The starting design is a nanobody modelled against a phytase-like domain-containing protein from Enterobacterales. It sits with its CDR3 loop along a strand near the target's C-terminus.

Target: MQSTLDIDGKSKKQARFTRLVSFDPATGKTAMYGYPIDGEAYSKNSDAKIGDIVAIDNQHLLLIEQGTNKNDAMRNLVYKVDLRPATELSAFDKPGDYPEFDDKKTLAQRGIKLAAKSLVVDLRQLGWQQEKAEGLALIDNRMLAVTNDNDFGVKAVMQNPVEGKKRKDYRVTDQGTLTVDDKPVATTIGLKPLKKPEVDSELWIVTLAEPLK

Starting nanobody: QVQLQESGGGLVQAGGSLKLSCTASGLTSDINAMGWFRQIARKKREFVASIILSLGYTNYLDSVKGRFIISRDDAKNTLYLQMNSLKPEDTAVYYCAAAEVAIVRRDRMLADYWGQGTQVTVSS

Folding the sequences together gives this model.
């Protein structure tokens, strides 16, 4: 994933969107989609950075858009991105023909559409004070983890496991609960930090008001 | 509306124990953490302990770790703080708190809701 480009350092144009690149390991194919930067918020579109991206499904992502706005205030926003309306951009690979530098009217004339996005959470409104949010994980349909330390992560652990049963013996219901031999069990999936928190490292767990799917 | 009510404070001799309780009502699914803060006279309210409600993961201020134990009873919607080996410097008003955001960091909780506080006095 990449931020917008200043192609020659002397150009008066800035890229108005950045490309998200998908890779399908089963087919070896890549696809490229345009992600619309919040251009009105920044002095330059290159001030926006993408902190992390996680897939919700084949057509939807969560990503962090962050950077210093026009008023010198930090933004750290988690967006849900819908790729379905977006034009696949791989054919636009020639210098001088990149649609990233087209205005809205030219994009429309070319039939080029960008991904849709909607705000999921404003980390600053929740009290995030770090400059960067560097890690994003989807815990479940309503719960995410965010960290300022790329090495600070979590692993899933079984809480109250059924004695004598292994992870493969469990099935997940449509409600997200666990069964063993088709019977409900008290076992739940918990999270355990992969390292001890350092003084400046934080892992946030956030419950969303609405499900992602 | 989230409402928190503390109890169990009082006077205790150094080395003694107290168990604080916090009864919660109106908890929503958006509440991810509960915890305890304290305010020593003329100082800022400081974090003491927290528990992440869905995971049971606990955090403690370093100076109370090993002496204080946070726990909860989901059936009674009650949060506890077992305070052992109390010292005069533990004298404070203790507050129950609830938060929408759970933070895994031992000296920090972003409390959104507060109880009224209960006095703990540890005599030398």
């Amino acid at each position: 994933m990449q931020s917008t480009l200043d192609i020659d350092g002397k150009s008066k144009k800035q890229a108005r969107f950045t490309r998200l690149v998908s890779f399908d390991p089963a087919t070896g194919k890549t696809a490229m989609y345009g992600y619309p930067i919040d251009g009105e918020a920044y002095s330059k579109n290159s001030d926006a950075k993408i902190g992390d991206i996680v897939a919700i499904d084949n057509q939807h992502l969560l990503l962090i858009e962050q950077g210093t706005n026009k008023n010198d205030a930090m933004r750290n926003l988690v967006y849900k991105v819908d790729l379905r309306p977006a034009t696949e951009l791989s054919a636009f690979d020639k210098p001088g023909d990149y649609p990233e530098f087209d205005d809205k009217k030219t994009l429309a004339q070319r039939g080029i559409k960008l991904a849709a996005k909607s705000l999921v959470v404003d980390l600053r409104q929740l009290g995030w004070q770090q400059e960067k949010a560097e890690g994003l994980a989807l815990i479940d349909n309503r719960m995410l983890a965010v960290t300022n330390d790329n090495d600070f992560g979590v692993k899933a652990v079984m809480q109250n496991p059924v004695e004598g049963k292994k992870r493969k013996d469990y099935r997940v219901t449509d409600q997200g609960t666990l069964t063993v031999d088709d019977k409900p069990v008290a076992t739940t999936i918990g999270l355990k930090p992969l390292k001890k928190p350092e003084v400046d490292s934080e892992l946030w767990i956030v419950t969303l008001a609405e499900p992602l799917k | 509306q989230v409402q928190l009510q503390e109890s169990g404070g009082g006077l205790v001799q150094a080395g003694g124990s107290l168990k604080l309780s916090c009864t919660a009502s109106g908890l929503t699914s958006d509440i991810n953490a509960m915890g305890w803060f304290r305010q020593i006279a003329r100082k800022k309210r400081e974090f003491v302990a927290s528990i992440i409600l869905s995971l049971g993961y606990t955090n403690y201020l370093d100076s109370v770790k090993g002496r204080f134990i946070i726990s909860r009873d989901d059936a009674k919607n009650t949060l506890y703080l077992q305070m052992n080996s109390l010292k005069p410097e533990d004298t404070a008003v203790y507050y129950c708190a609830a938060a929408e955001v759970a933070i895994v960091r031992r000296d920090r909780m972003l409390a959104d809701y507060w109880g009224q506080g209960t006095q703990v006095t540890v005599s030398s």

Every structure and ranking here reflects how the interface looks in a computed prediction, and none comes from an experiment. Numbering runs sequentially along each chain, with no antibody scheme. Among the residues discussed, those numbered up to 110 are the binder's and those from 125 onward are the target's.

In CDR3, A102 and V104 pair backbone to backbone with the target's I205 and L203. V101, I103 and L110 gather around its W204, while R105 and R108 form salt bridges with E202. From CDR1, D30 makes a salt bridge with R142 and N32 hydrogen-bonds to T207. In CDR2, L55 rests on L191 and I205, and Y57 on P193. Each variant is compared with the working design, the best so far, and its swaps are kept only if it ranks better.

The first variant, S29E with D30Y, ranks worse. S29 only grazes the target's R142 and T207, but D30 supplies the salt bridge, which tyrosine cannot make. The variant has no reliable placement, so whether the glutamate could take over is unclear.

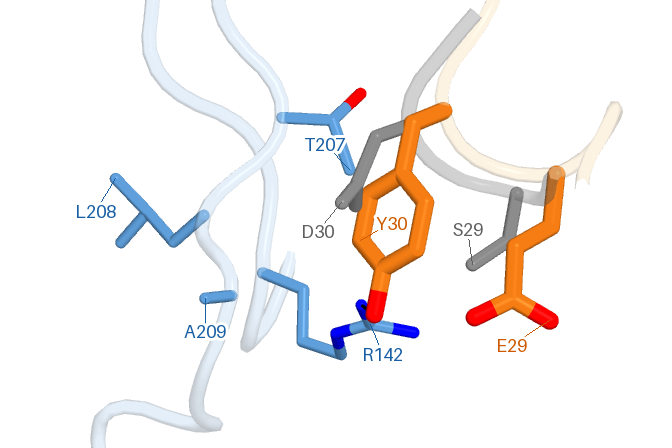
D30Y and S29E near the target's R142 and T207, with old side chains in gray, new ones in orange and target residues in blue. Each close-up shows one of several predicted models, with close polar atoms joined by dashes; the text follows the consensus of the predictions, so the two can differ.

S29R, Y57Q and R105N together rank better and become the working design. R29 lies against the target's R142 despite their like charges, while Q57 and N105 find no lasting partners. The salt bridges from positions 30 and 105 disappear, but V104 gains I205 and R106 hydrogen-bonds to the S201 backbone. CDR3 may simply sit better along the strand, though no single swap can be credited.

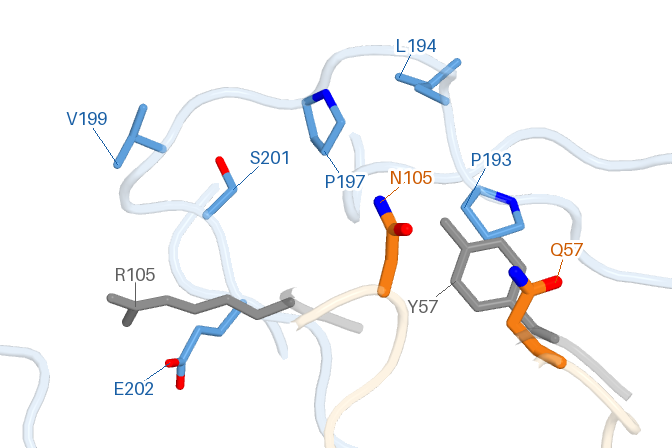
R105N and Y57Q with the target's P193, V199 and E202.

With I52S, L55G and A102N, the design ranks far worse and cannot be placed with confidence. All three original residues meet the target's I205: I52 faintly, L55 through its side chain and A102 through its backbone. Smaller or more polar replacements plausibly leave that hydrophobic residue poorly covered.

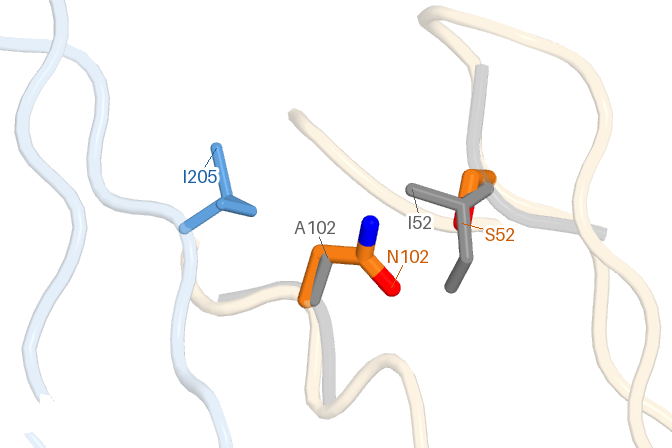
A102N and I52S beside the target's I205.

I103T plus V104E ranks far worse. I103 normally lies on the target's E202 and W204, and V104 on L203 and I205. No dependable pose emerges, perhaps because burying a glutamate among hydrocarbon side chains is costly and threonine offers the tryptophan less nonpolar surface.

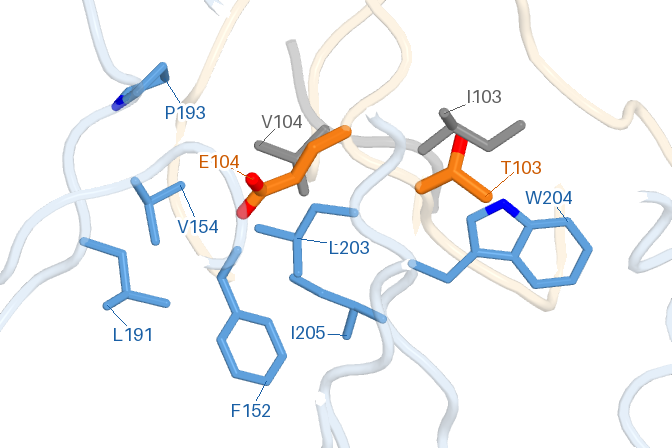
V104E and I103T, laid onto the earlier design's pose, with the target's L203, W204 and I205.

Pairing L55I with R106F gives a design that ranks far worse. L55 had touched the target's I205, and R106 had hydrogen-bonded to the backbone of V199 and S201. A phenyl ring cannot donate such bonds, which may matter, but the pose is too uncertain to tell.

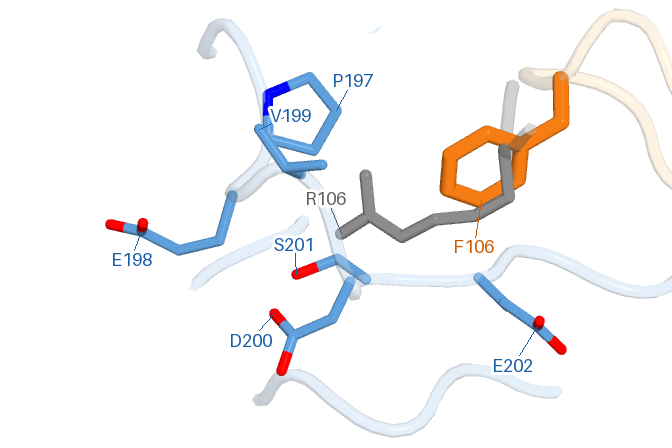
R106F beside the target's V199, D200 and S201.

The variant carrying D30N and A102F ranks worse. N30 moves closer to the target's L208 and A209, and F102 keeps the backbone bond to I205. In CDR2, however, S54 leaves M143 and L55 leaves I205. The larger ring may displace that loop, even as CDR1 gains contacts.

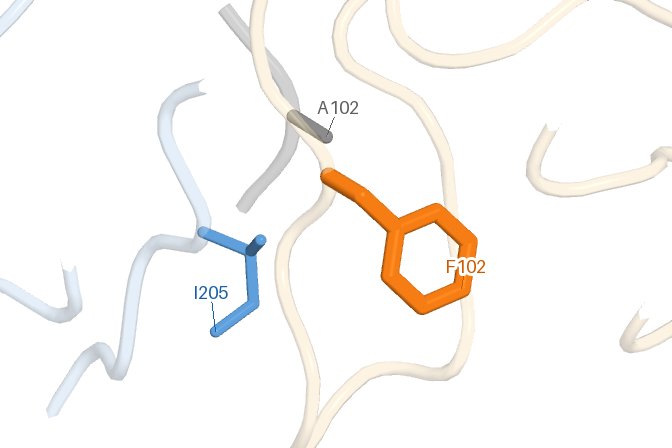
A102F next to the target's I205.

S54D with L110F ranks far worse, and its position on the target is unresolved. S54 had rested on the target's M143 and L110 on W204. Either a charge beside methionine or a rigid ring beside tryptophan could be the trouble.

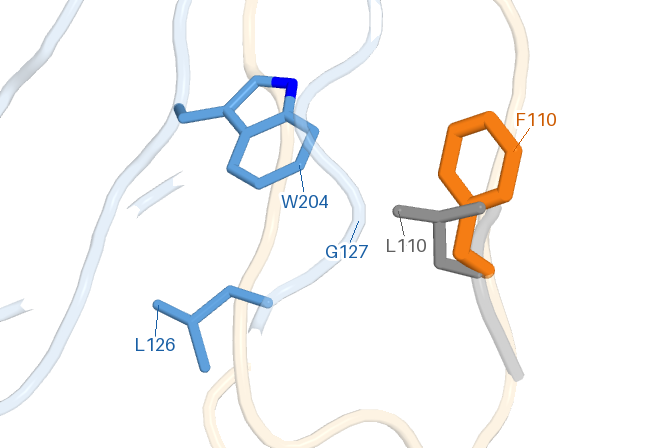
L110F, laid onto the earlier design's pose, with the target's L126, G127 and W204.

Q57I and E100R rank better as a pair, and both are carried forward. Position 57 still has no consistent partner. Where E100 only brushed the target's I205, R100 lies against L126, probably using its long hydrocarbon stem. N105 also engages now, touching E202 and hydrogen-bonding to the backbone of S201 and L203.

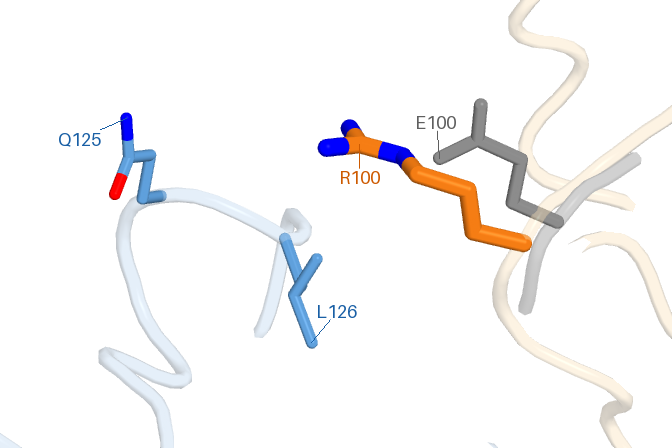
E100R with the target's Q125 and L126.

Combining D30L, I103A and N105K ranks far worse. L30 settles on the target's A209, but A103 hardly reaches W204, and K105 touches S201 and E202 without asparagine's backbone bonds. R100 also loses L126 and V104 loses I205, suggesting that much of CDR3 has loosened.

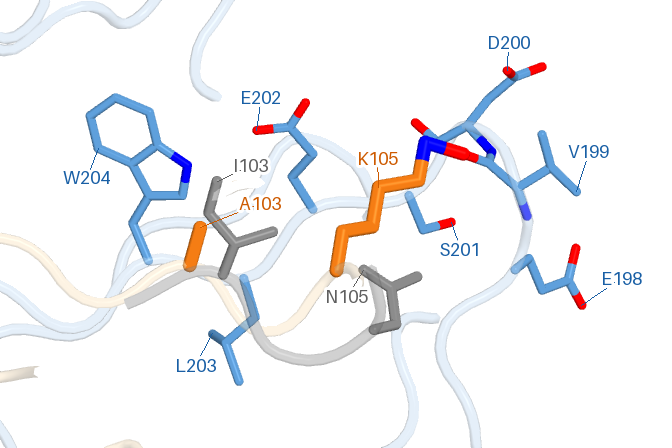
N105K and I103A, with the old binder laid onto the new pose, near the target's S201, E202 and W204.

A variant with V101L, V104I and R108L ranks far worse. The valines had fitted against the target's L126 and W204, and L203 and I205, respectively. Each grows by a carbon, while leucine removes R108's salt bridge to E202. Crowding or lost charge could be responsible, but there is no trustworthy pose to inspect.

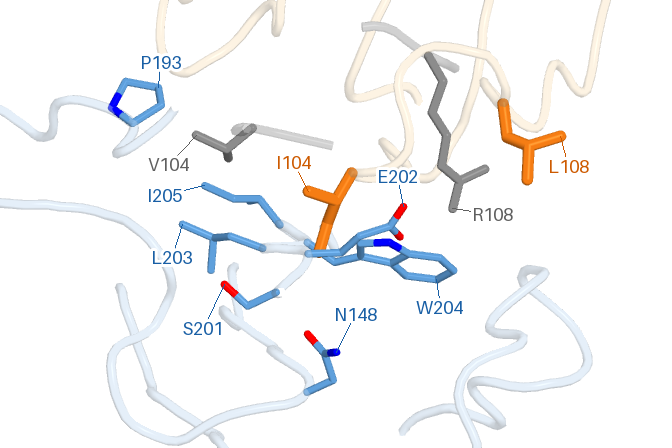
V104I and R108L, laid onto the earlier design's pose, with the target's E202, L203 and I205.

N32H, I57F and R106M likewise rank far worse, with no settled placement. N32 had bonded to the target's T207, while I57 had no regular partner. Methionine keeps much of arginine's reach but lacks the donors that R106 offered the backbone from V199 to S201.

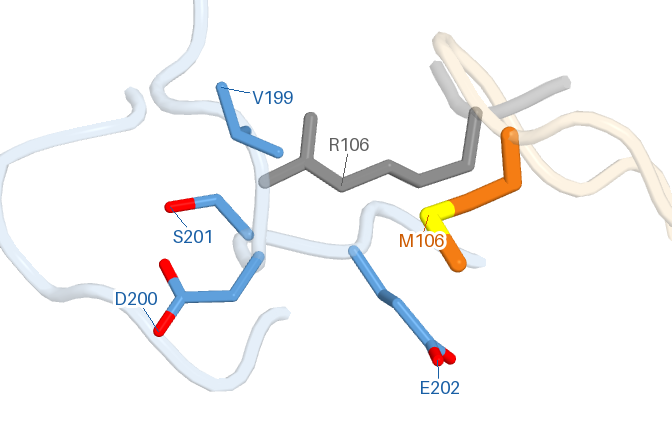
R106M alongside the target's V199, D200, S201 and E202.

When L55A, R100K and R106F go in together, the design ranks far worse. A55 loses leucine's light touch on the target's I205, and K100 fails to hold L126. F106 lies against K196, S201 and E202 without arginine's hydrogen bonds, hinting that filling this space is not enough.

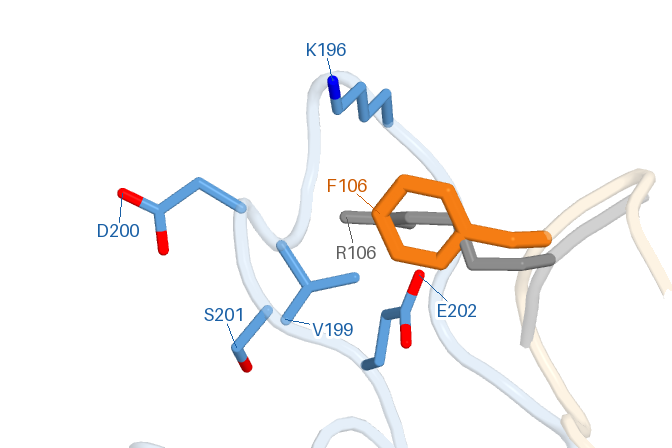
R106F with the target's K196, S201 and E202.

N32T with I52V ranks better and gives the new working design. T32 keeps the hydrogen bond to the target's T207, adds one to its backbone and leans on I205. A hydroxyl paired with a methyl seems well suited to this mixed surface, although V52, which makes no persistent contact, could help indirectly. R29 also gains a backbone bond with R142, and L55 finds M143.

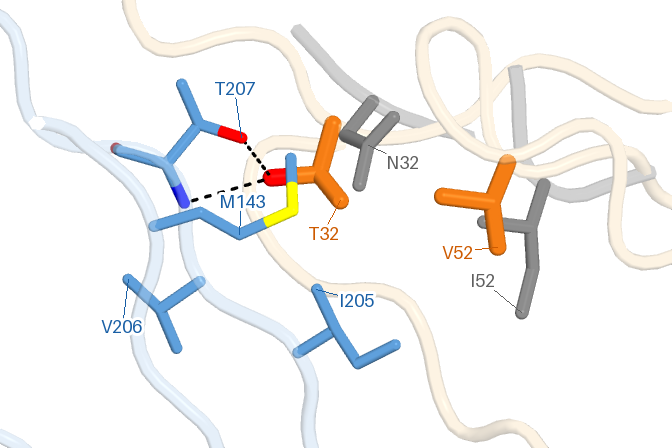
N32T and I52V with the target's M143, I205 and T207.

Swapping in D30F and R106H ranks worse. F30 only skims the target's A209, where D30 had sat snugly. H106 preserves the D200 contact and the S201 backbone bond, and adds E202. The cost may lie elsewhere, since R29 loses its bond to R142 and V104 slips off I205.

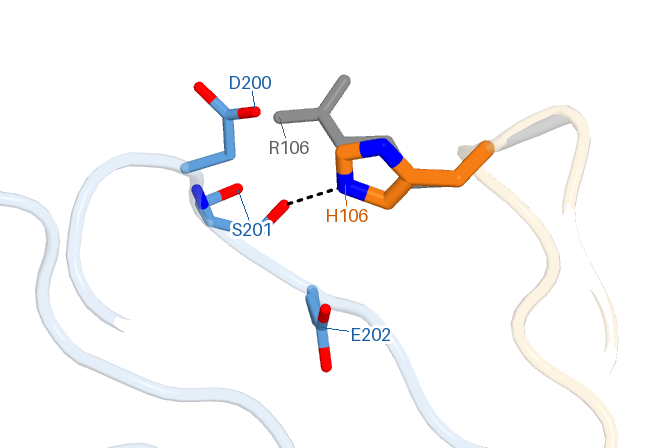
R106H near the target's D200, S201 and E202.

The combination of V101Y, A102W and R106N ranks far worse. Y101 still meets the target's L126 and W204, and W102 adds side-chain contact with I205 to its backbone bond. But N106 falls out of touch, N105 no longer leans on L203, and L110 leaves G127 and W204. The big rings may push the rest of the loop away.

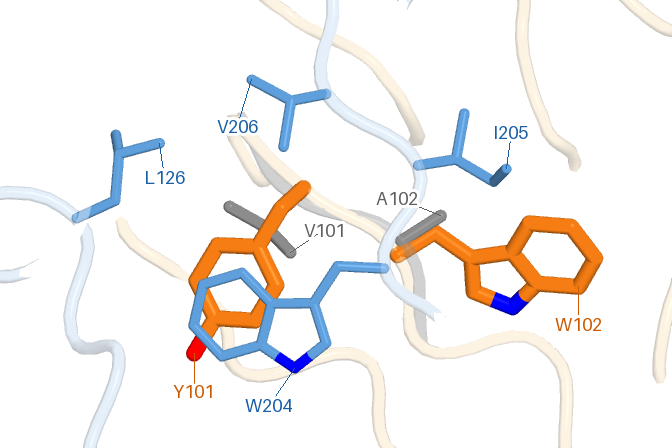
V101Y and A102W with the target's L126, W204 and I205.

T32S, R100G and V104T rank far worse as a set. S32 keeps the bonds to the target's T207 but loses I205, and G100 has no side chain for L126. T104 adds a hydrogen bond to the L203 backbone yet no longer nestles against that residue. The extra polar contact apparently cannot repay the lost nonpolar ones.

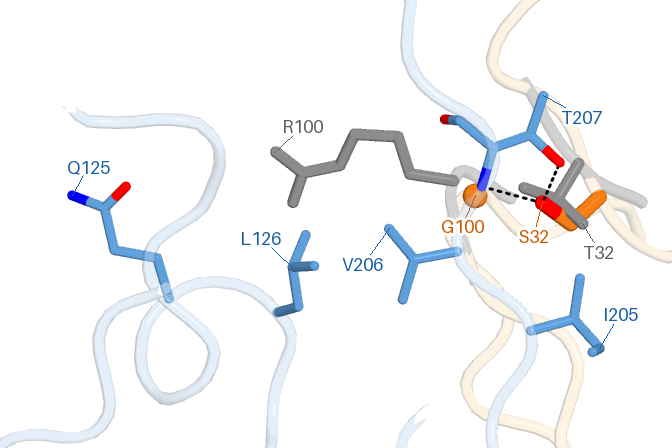
T32S and R100G with the target's L126, I205 and T207.

Next come S54L and N105V, which rank worse. L54 sits more fully on the target's M143, and V105 adds contact with F152 and P197. Valine, though, gives up asparagine's bonds to the S201 and L203 backbone, and R108's salt bridge goes too. Here the polar links seem worth more than the added hydrophobic surface.

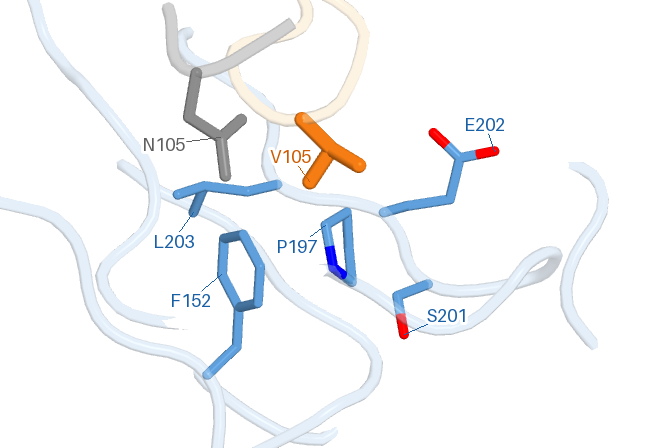
N105V, with the old binder laid onto the new pose, among the target's F152, P197, S201 and L203.

D30F combined with R100L ranks worse. Both retain their partners, the target's A209 and L126. As in the earlier D30F variant, R29's bond to R142 and V104's contact with I205 vanish, which casts suspicion on the phenylalanine without isolating it.

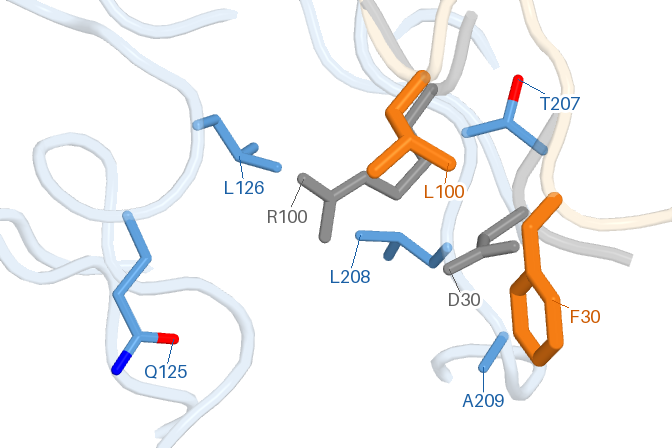
R100L and D30F with the target's L126, T207 and A209.

The best design overall carries S29R, N32T, I52V, Y57I, E100R and R105N. It ranks far better than the start, and its interface is predicted with confidence.

Final nanobody: QVQLQESGGGLVQAGGSLKLSCTASGLTRDITAMGWFRQIARKKREFVASIVLSLGITNYLDSVKGRFIISRDDAKNTLYLQMNSLKPEDTAVYYCAAARVAIVNRDRMLADYWGQGTQVTVSS

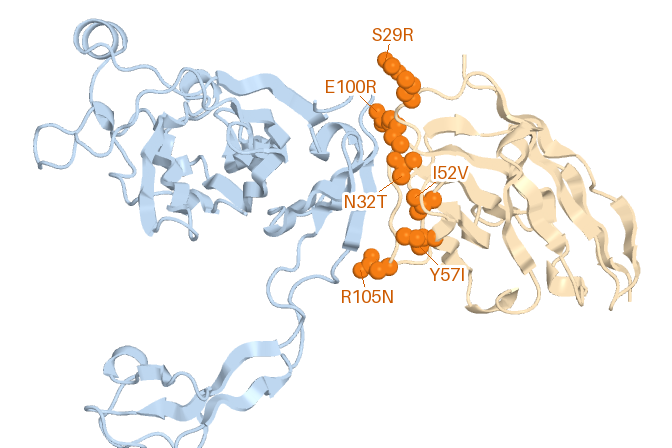
The whole final complex, with the target in pale blue, the binder in pale orange and the side chains that differ from the start as orange spheres.

For this target, the predictions favor a CDR3 that pairs with the strand at L203 and I205, using a small A102 and a compact, nonpolar V104. V101, I103 and L110 supply aliphatic cover for the target's W204, and the long R100 reaches L126. Along the target's D200 to L203, the preference is for polar partners: N105 and R106 for backbone hydrogen bonds, and R108 for the charge on E202. At the edges, T32 serves both I205 and T207, R29 and D30 meet R142 and A209, and L55 covers M143.

The predictions disfavor aromatic bulk at binder positions 30, 101, 102 and 110, smaller side chains at 103, polar ones at 104, and hydrophobic replacements for N105, R106 or R108. Because every variant changed several residues, these are patterns rather than proven single-swap effects. The favored designs keep the strand pairing and its surrounding contacts intact together.